# Minibinder edits against a Rhodobium ArsR-type protein

The target is the HTH arsR-type domain-containing protein from Rhodobium.

Target sequence: MTQATVNATDPRTKVARRDAAREAVGRRQAAARARRAVATSLETSTLIGSSSAACQFLKLFSNETRLQILALLAEGEKAVHEMESLLGIRQPALSQQLAYLRAERIVTTRREGKSIYYTLTSGQARSVLDVVYKMFCQDGCRETNCAMQRVRHDADA

Starting binder sequence: MSRRRYSEEELEEILVAILDALAEIFERMRELRGASAEARRRFRREAFRRFNRAVDRLERLLNS

Folding the sequences together gives this model.
């Protein structure tokens, strides 16, 4: 039985168009909020340094390994072996990118025994990551995509 | 004396382009997890190229 044949004048087709339009408006509003948040972060960077400093900061996001490291460290402090395991990245690529992030003062380190721990200390980098993460995480968050939310919960007793 | 003139609209457009390119990089990294390593590298290079071009536009604007 082919009762589902849809005509262009069907009222249900009109409702579907309105729902799609409503979704499109929602995406524009989310993008606008994300843009304002980053513009605020970049204004802070401009106040601190030259145009070279602002562009150097943005270039830290131009490497996939660095982006993955930053996402993990937004969850909280990590040892190098933890990051190797979680990312499946072999040395020396991981160490090279960590050295870059440390040189740019995006992360800091502490030694505990034979392990070195890294912490994300750049509020500006964290703000950019938060904005980009919100643009991605539209459905129920997957474990990796919700990692930033879990950082606060991991700090409980 | 001011050394450069740029409109708020020009700066805003470039910042949005940077954010859009960065968001696309994250989306592609997720979508390509099952793809071949070569396909992933090729696509990543294309996406980062777009991002880098937008950052270069910002650098030129701020130095003008």
């Amino acid at each position: 039985m082919t009762q589902a044949t849809v005509n262009a004048t069907d009222p249900r087709t009109k409702v579907a168009r309105r729902d799609a339009a409503r979704e499109a408006v929602g995406r524009r509003q989310a993008a606008a909020r994300a843009r304002r948040a980053v513009a605020t972060s970049l204004e802070t960077s401009t106040l601190i340094g030259s145009s070279s400093a602002a562009c150097q900061f943005l270039k830290l996001f131009s490497n996939e390994t660095r982006l993955q490291i930053l996402a993990l460290l937004a969850e909280g402090e990590k040892a190098v072996h933890e990051m190797e395991s979680l990312l499946g990245i072999r040395q020396p690529a991981l160490s090279q990118q960590l050295a870059y992030l440390r040189a740019e003062r995006i992360v800091t380190t502490r030694r505990e025994g034979k392990s070195i721990y890294y912490t994300l200390t750049s509020g500006q980098a964290r703000s950019v990551l938060d904005v980009v993460y919100k643009m991605f995480c539209q459905d129920g968050c997957r474990e990796t995509n919700c990692a930033m939310q879990r950082v606060r919960h991991d700090a409980d007793a | 004396m001011s050394r450069r003139r740029y409109s708020e609209e020009e700066l805003e457009e470039i910042l949005v382009a940077i954010l859009d390119a960065l968001a696309e990089i994250f989306e592609r990294m997720r979508e390509l997890r099952g793809a071949s390593a070569e396909a992933r590298r090729r696509f990543r290079r294309e996406a980062f190229r777009r991002f880098n071009r937008a950052v270069d536009r910002l650098e030129r604007l701020l130095n003008s």

All structures, and all verdicts on whether an edit helps, harms or preserves binding, are computed rather than measured.

## F48M and N63Q

With F48M and N63Q, both in binder helix 2, the predicted interaction suffers. Neither this mutant nor the starting design can be placed reliably on the target, so contacts cannot explain the difference. The starting design remains the template, the best design so far.

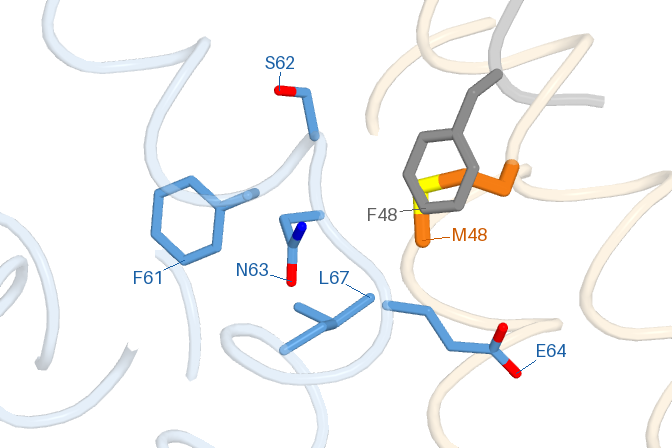
F48M, with the old side chain in gray, the new one in orange, and target Phe61, Ser62, Asn63, Glu64 and Leu67 in blue. In every panel, a dashed line is a polar contact in that particular model; the text goes by what most predictions agree on, which may be fewer bonds.

## I18L

I18L, in helix 1, gives a worse predicted binder. The edit only moves a branch along a hydrophobic side chain, and with the binding mode still unresolved, the cause is unclear.

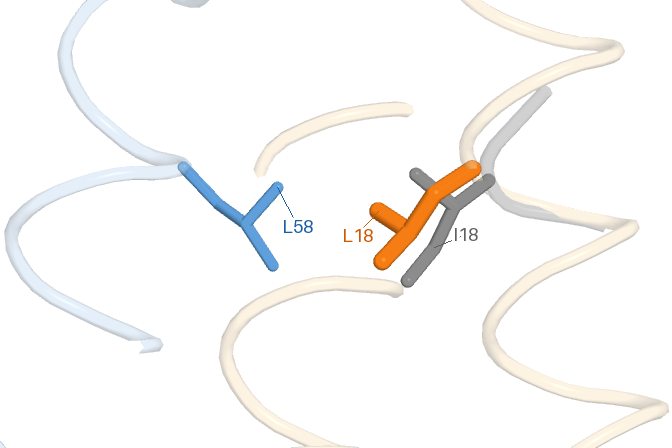
I18L beside target Leu58.

## D20Q and E27R

Following D20Q and E27R, the modelled complex shows greatly improved binding and takes on a defined arrangement. In binder helix 1, Gln20 rests against target Met135 and Arg27 against target Phe136. Removing two negative charges may suit this hydrophobic patch, which lies near target Asp139, but neither edit can be credited alone. This mutant becomes the template.

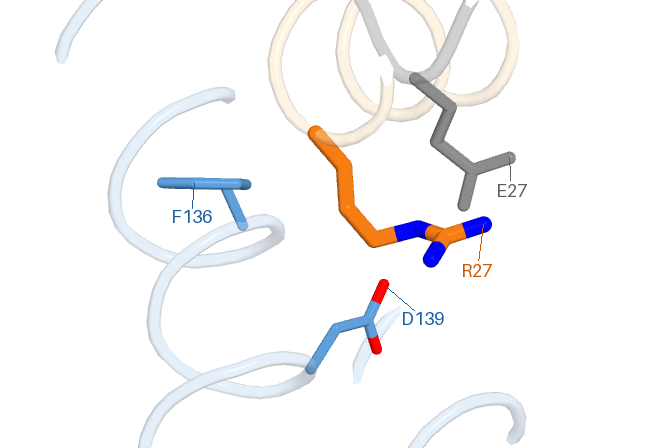
E27R with target Phe136 and Asp139.

## R4Q and L58Y

With R4Q and L58Y included, the binder is expected to underperform the template. Binder residue 4, in a loop, loses its faint contact with target Ile48. In helix 2, the original leucine meets target Cys55, while tyrosine also reaches target Ala54 and Leu58. The broader contact brings no net gain, and either edit could be responsible.

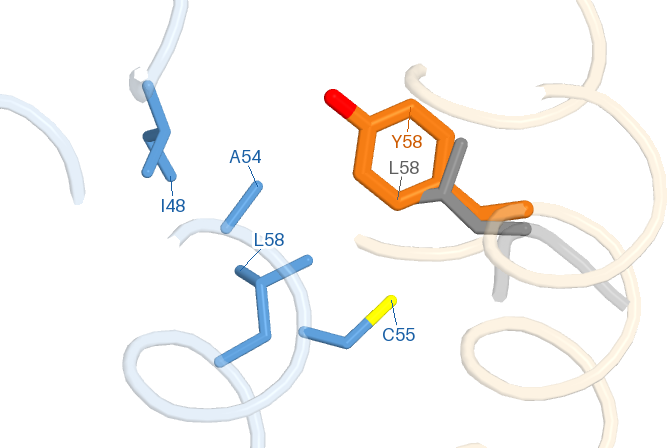
Binder L58Y with target Ile48, Ala54, Cys55 and Leu58.

## L15I and R44A

Against the template, L15I with R44A likely loses heavily on predicted binding. Binder Leu15 originally lies against target Val38, and binder Arg44 forms a salt bridge with target Glu64, but the mutant has no dependable placement. Branching nearer the backbone at position 15, truncation at position 44, or both may undermine the fit.

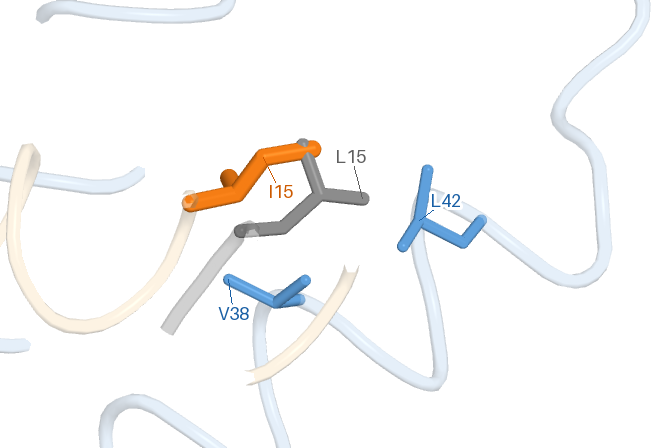
L15I with target Val38 and Leu42.

## A23G and L62F

The computed interaction between the target and the A23G/L62F mutant weakens. Binder Ala23 contacts target Met135, whereas glycine only grazes target Val132 and Phe136. At binder position 62, phenylalanine keeps leucine's contact with target Ser51 and adds Cys55. Glycine's missing methyl group and low helix propensity may outweigh that addition, though the edits are not separated.

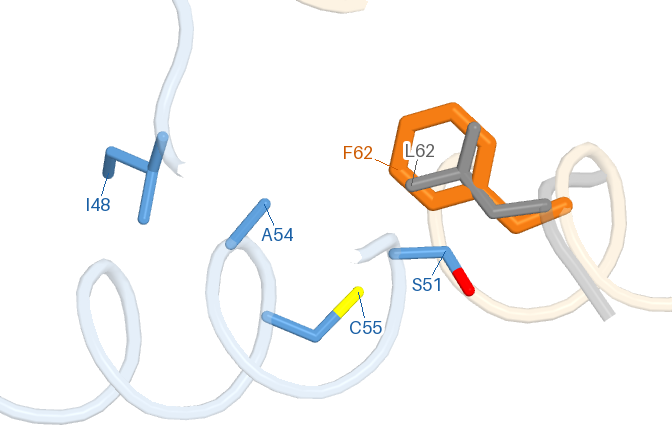
L62F with target Ile48, Ser51, Ala54 and Cys55.

## A23I

A23I makes a far worse predicted binder. Alanine sits against target Met135, but with isoleucine the complex is no longer well defined. A bulky, β-branched residue may crowd this spot. Together with the glycine mutant, this suggests that alanine is close to the size that fits.

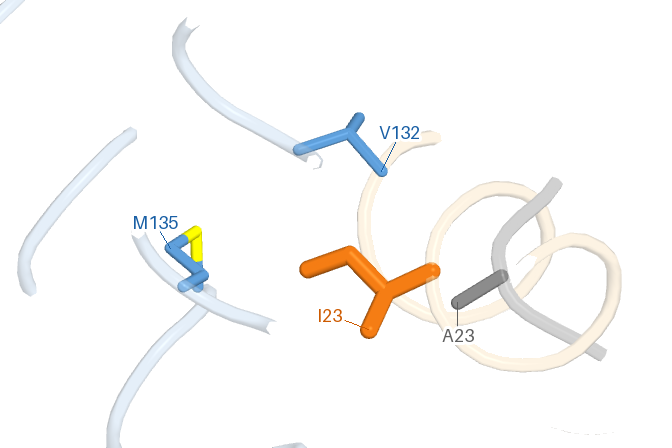
A23I with target Val132 and Met135.

## F26L and F48I

After F26L and F48I, the complex shows severely impaired binding in the prediction. In the template, binder Phe26 contacts target Leu67 and Val132, while binder Phe48 covers target Ser62, Asn63, Glu64 and Leu67. The mutant cannot be positioned with confidence, perhaps because both helices lose an aromatic ring around target Leu67 at once.

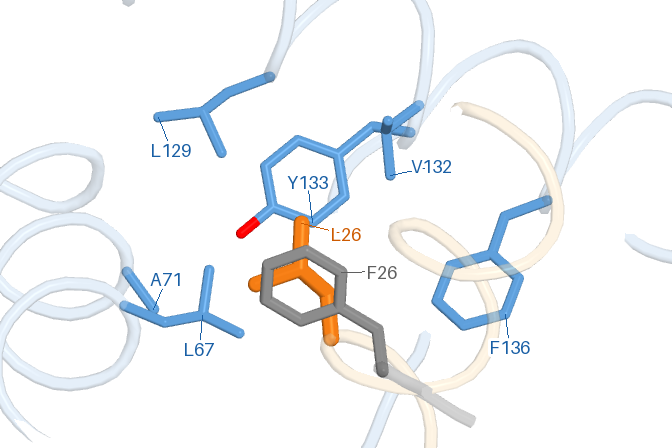
F26L with target Leu67, Ala71, Leu129, Val132, Tyr133 and Phe136.

## V55I

Carrying V55I, the binder is predicted to outbind the template. Valine at this helix 2 position reaches only target Lys59, while isoleucine extends to target Cys55 and Leu58 as well. Binder Asn52 also gains a hydrogen bond to target Ser62. The extra carbon plausibly fills spare hydrophobic space and helps seat the helix. V55I joins the template.

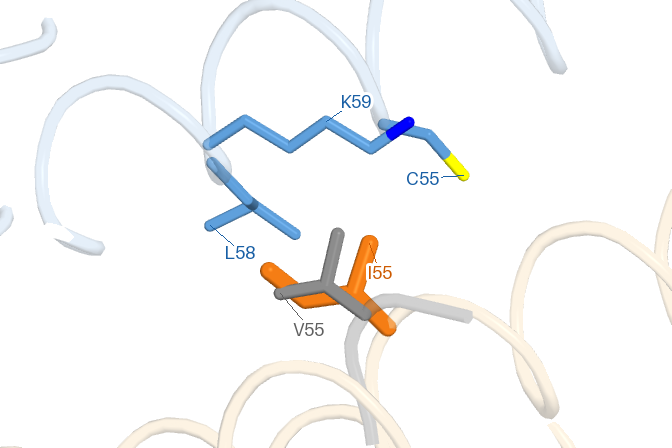
V55I with target Cys55, Leu58 and Lys59.

## E12L

E12L likely ties with the template on computed binding. Binder Glu12 merely brushes target Arg35 and Ala39, whereas leucine settles against target Val38. Binder Val16 and Leu19 gain contacts with target Val38 and Val131, respectively, but binder Ile18, Gln20 and Arg30 lose packing. Helix 1 appears to exchange one set of contacts for another, and the edit is not kept.

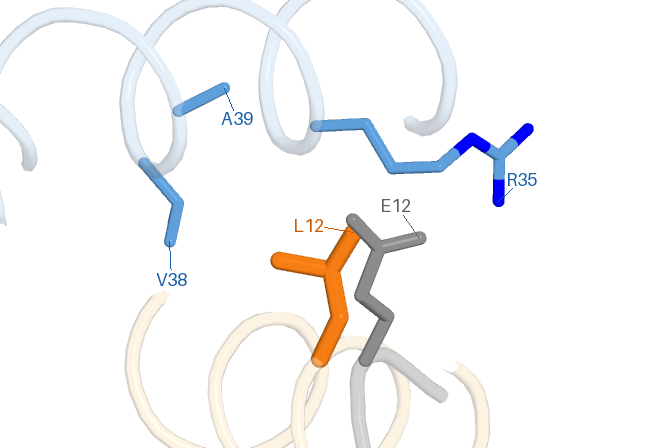
E12L with target Arg35, Val38 and Ala39.

## R27Y and F51Y

With R27Y and F51Y, the modelled interaction suffers. Binder Tyr27 still meets target Phe136 but lacks the salt bridge that arginine makes to target Asp139 in this template. Binder Tyr51 keeps the ring's contacts with target Phe61 and Ser62 and adds a hydrogen bond to the backbone of target Leu58.

Meanwhile, binder Asn52 loses its bond to target Ser62, and binder Met29 leaves target Glu64. These losses may together cost more than the new bond supplies.

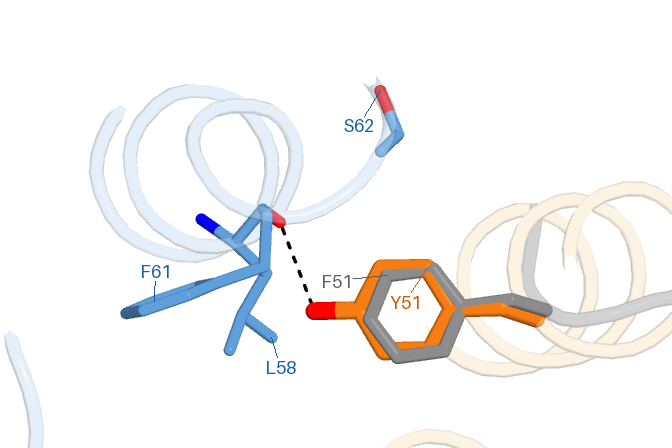
F51Y with target Leu58, Phe61 and Ser62.

## F26Y

F26Y yields a much worse predicted binder. Binder Phe26 nestles among target Leu67, Leu129, Val132 and Phe136, and adding a hydroxyl leaves no reliable binding mode. This hydrophobic pocket probably lacks either the room or a hydrogen-bond partner for a polar tip.

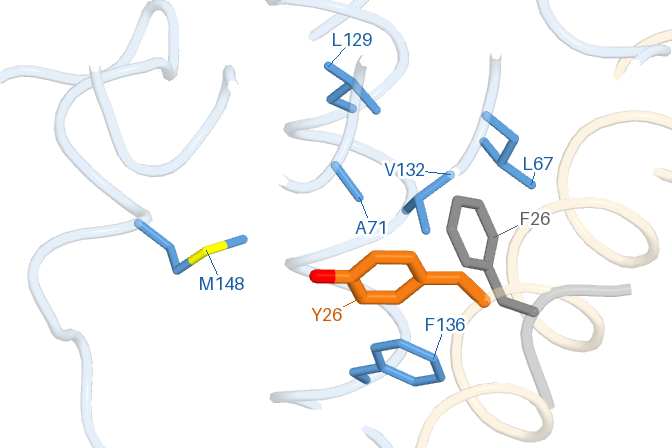
F26Y with target Leu67, Ala71, Leu129, Val132, Phe136 and Met148.

## F26I

Following F26I, the computed complex shows impaired binding. Isoleucine retains target Leu67 but gives up Leu129, Val132 and Phe136. Binder Ile25 and Met29 pick up contact with target Leu67 as binder Phe48 loses it. The shorter, β-branched side chain seems unable to reach across the pocket.

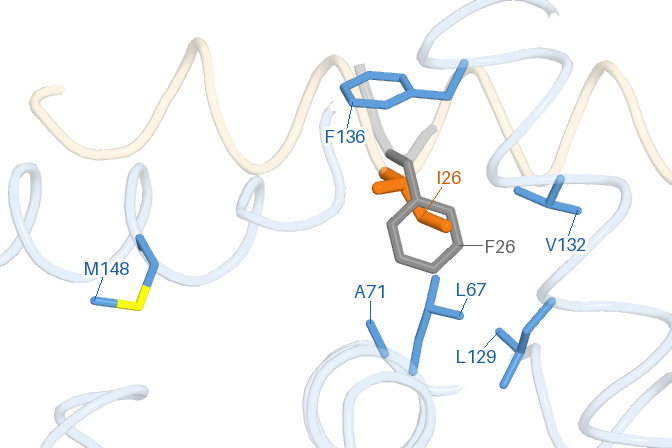
F26I with target Leu67, Ala71, Leu129, Val132, Phe136 and Met148.

## R27Q

With R27Q in place, the binder is expected to fall short of the template. Arginine both lies along target Phe136 and pairs with target Asp139, while glutamine only skims the ring and cannot form the salt bridge. The hydrogen bond from binder Asn52 to target Ser62 also disappears. This single edit suggests that length and positive charge are useful here.

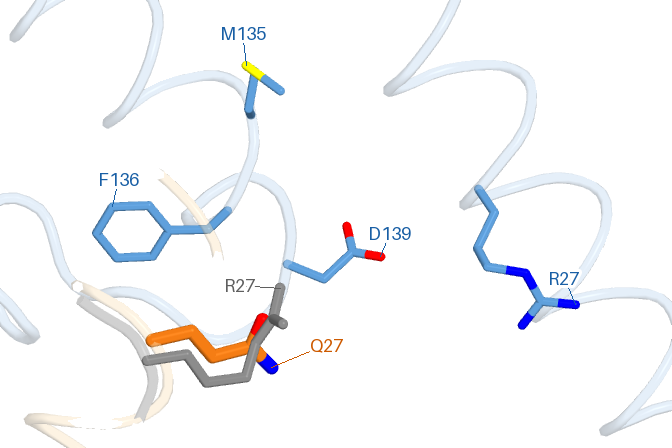
Binder R27Q with the target's own Arg27, Met135, Phe136 and Asp139.

## V16W

Against the template, V16W likely draws level on predicted binding. Valine contacts target Ala34 and Arg35, whereas tryptophan spans target Ala31, Arg35 and Met135. Binder Leu15 loses contact with target Val38, which may offset the ring's longer reach. The template keeps valine.

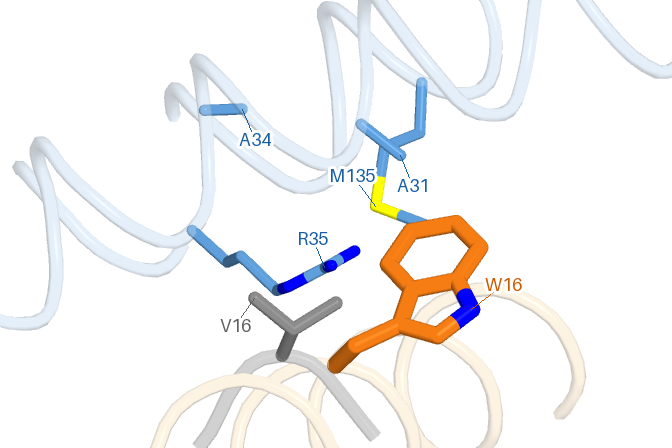
V16W with target Ala31, Ala34, Arg35 and Met135.

## R44L

The predicted interaction between the target and the R44L mutant benefits. Leucine gives up arginine's salt bridge to target Glu64 but still leans on that residue, and binder Arg40 takes over the charge pairing. Binder Ala23 loses its contact with target Met135. The gain may come from dividing the work, with a helix-favoring leucine for packing and a nearby arginine for charge. R44L is carried forward.

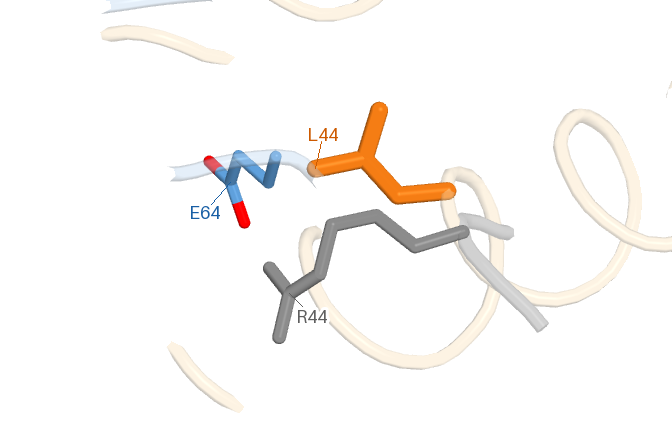
R44L beside target Glu64.

## R30E and N52D

R30E with N52D brings no appreciable change in computed binding. Binder Arg30 contacts target Ala147 but sits near the like-charged target Arg150. Glutamate removes that potential repulsion, yet makes only glancing contact with target Asn145. Binder Asp52 preserves the hydrogen bond to target Ser62, while binder Leu19 loses target Leu42. The effects may cancel, and neither edit is retained.

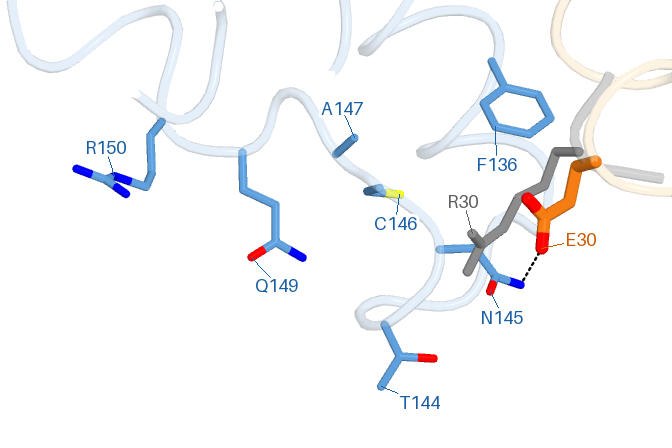
R30E with target residues including Phe136, Asn145, Ala147 and Arg150.

## F26L

After F26L alone, the modelled complex shows essentially unchanged binding. Leucine keeps phenylalanine's contacts with target Leu67 and Met148 but loses Leu129 and Val132. Its shape may suit the pocket better than isoleucine's. The tie casts suspicion on F48I in the earlier pair, although the template has since changed, which limits both comparisons. Binder Phe26 stays.

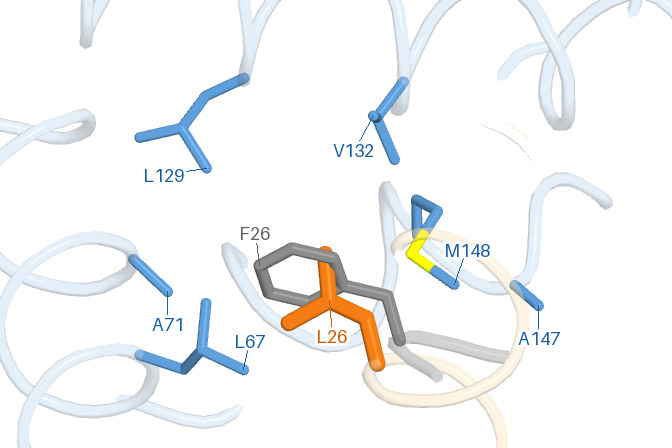
F26L with target Leu67, Ala71, Leu129, Val132, Ala147 and Met148.

## E12L in the presence of R44L

With E12L added, the binder is expected to track the current template closely. Glutamate makes marginal contact with target Arg35, Arg36 and Ala39, while leucine lies against target Arg35, Val38 and Ala39. Binder Leu19 trades target Leu42 for Val131. Closer local packing again produces no net advantage, and the template stands.

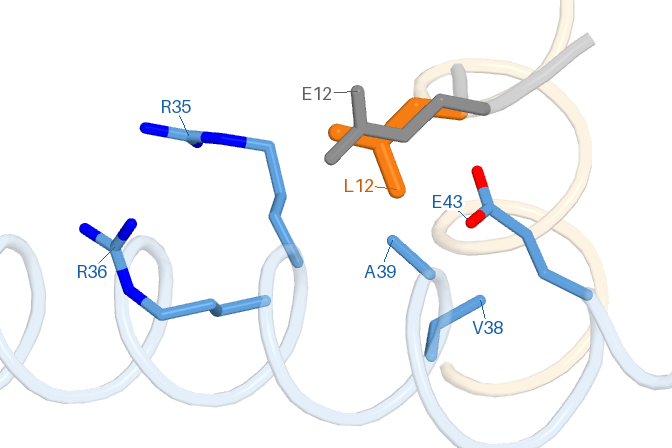
E12L with target Arg35, Arg36, Val38, Ala39 and Glu43.

## D20Q, E27R, R44L and V55I together

The best design overall carries D20Q, E27R, R44L and V55I. It is predicted to bind far better than the starting design, through a confidently modelled interface.

Final binder sequence: MSRRRYSEEELEEILVAILQALAEIFRRMRELRGASAEARRRFLREAFRRFNRAIDRLERLLNS

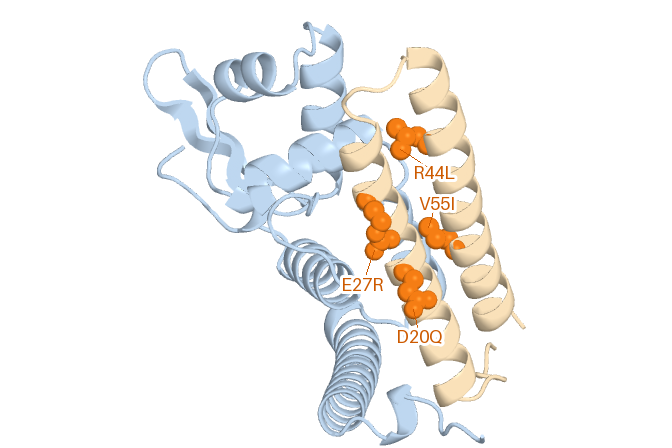
The whole final complex, with the target in pale blue, the binder in pale orange and the side chains changed from the start as orange spheres.

## What the predictions favor

The predictions favor a hydrophobic face shared between the binder's helices. On helix 1, binder Leu15 and Leu19 meet target Leu42, while binder Leu22 and Phe26 gather around target Leu67 and Val132. Position 26 suits phenylalanine and, in the final template, accepts leucine. On helix 2, binder Phe48 and Phe51 cover the surface around target Ser62, and isoleucine at binder position 55 outperforms valine beside target Cys55, Leu58 and Lys59.

Polar contacts border this face. Binder position 27 favors arginine, which reaches both target Phe136 and Asp139. Binder Gln20 rests on target Met135, though its separate contribution is untested. Asparagine or aspartate at binder position 52 can hydrogen-bond to target Ser62, and leucine is preferred at position 44 with binder Arg40 available to pair with target Glu64.

Added hydrophobic bulk at binder positions 12 and 16 brings no predicted gain. The clearest things to avoid are tyrosine or isoleucine at position 26, isoleucine in place of the small Ala23, and glutamine in place of the binder's Arg27.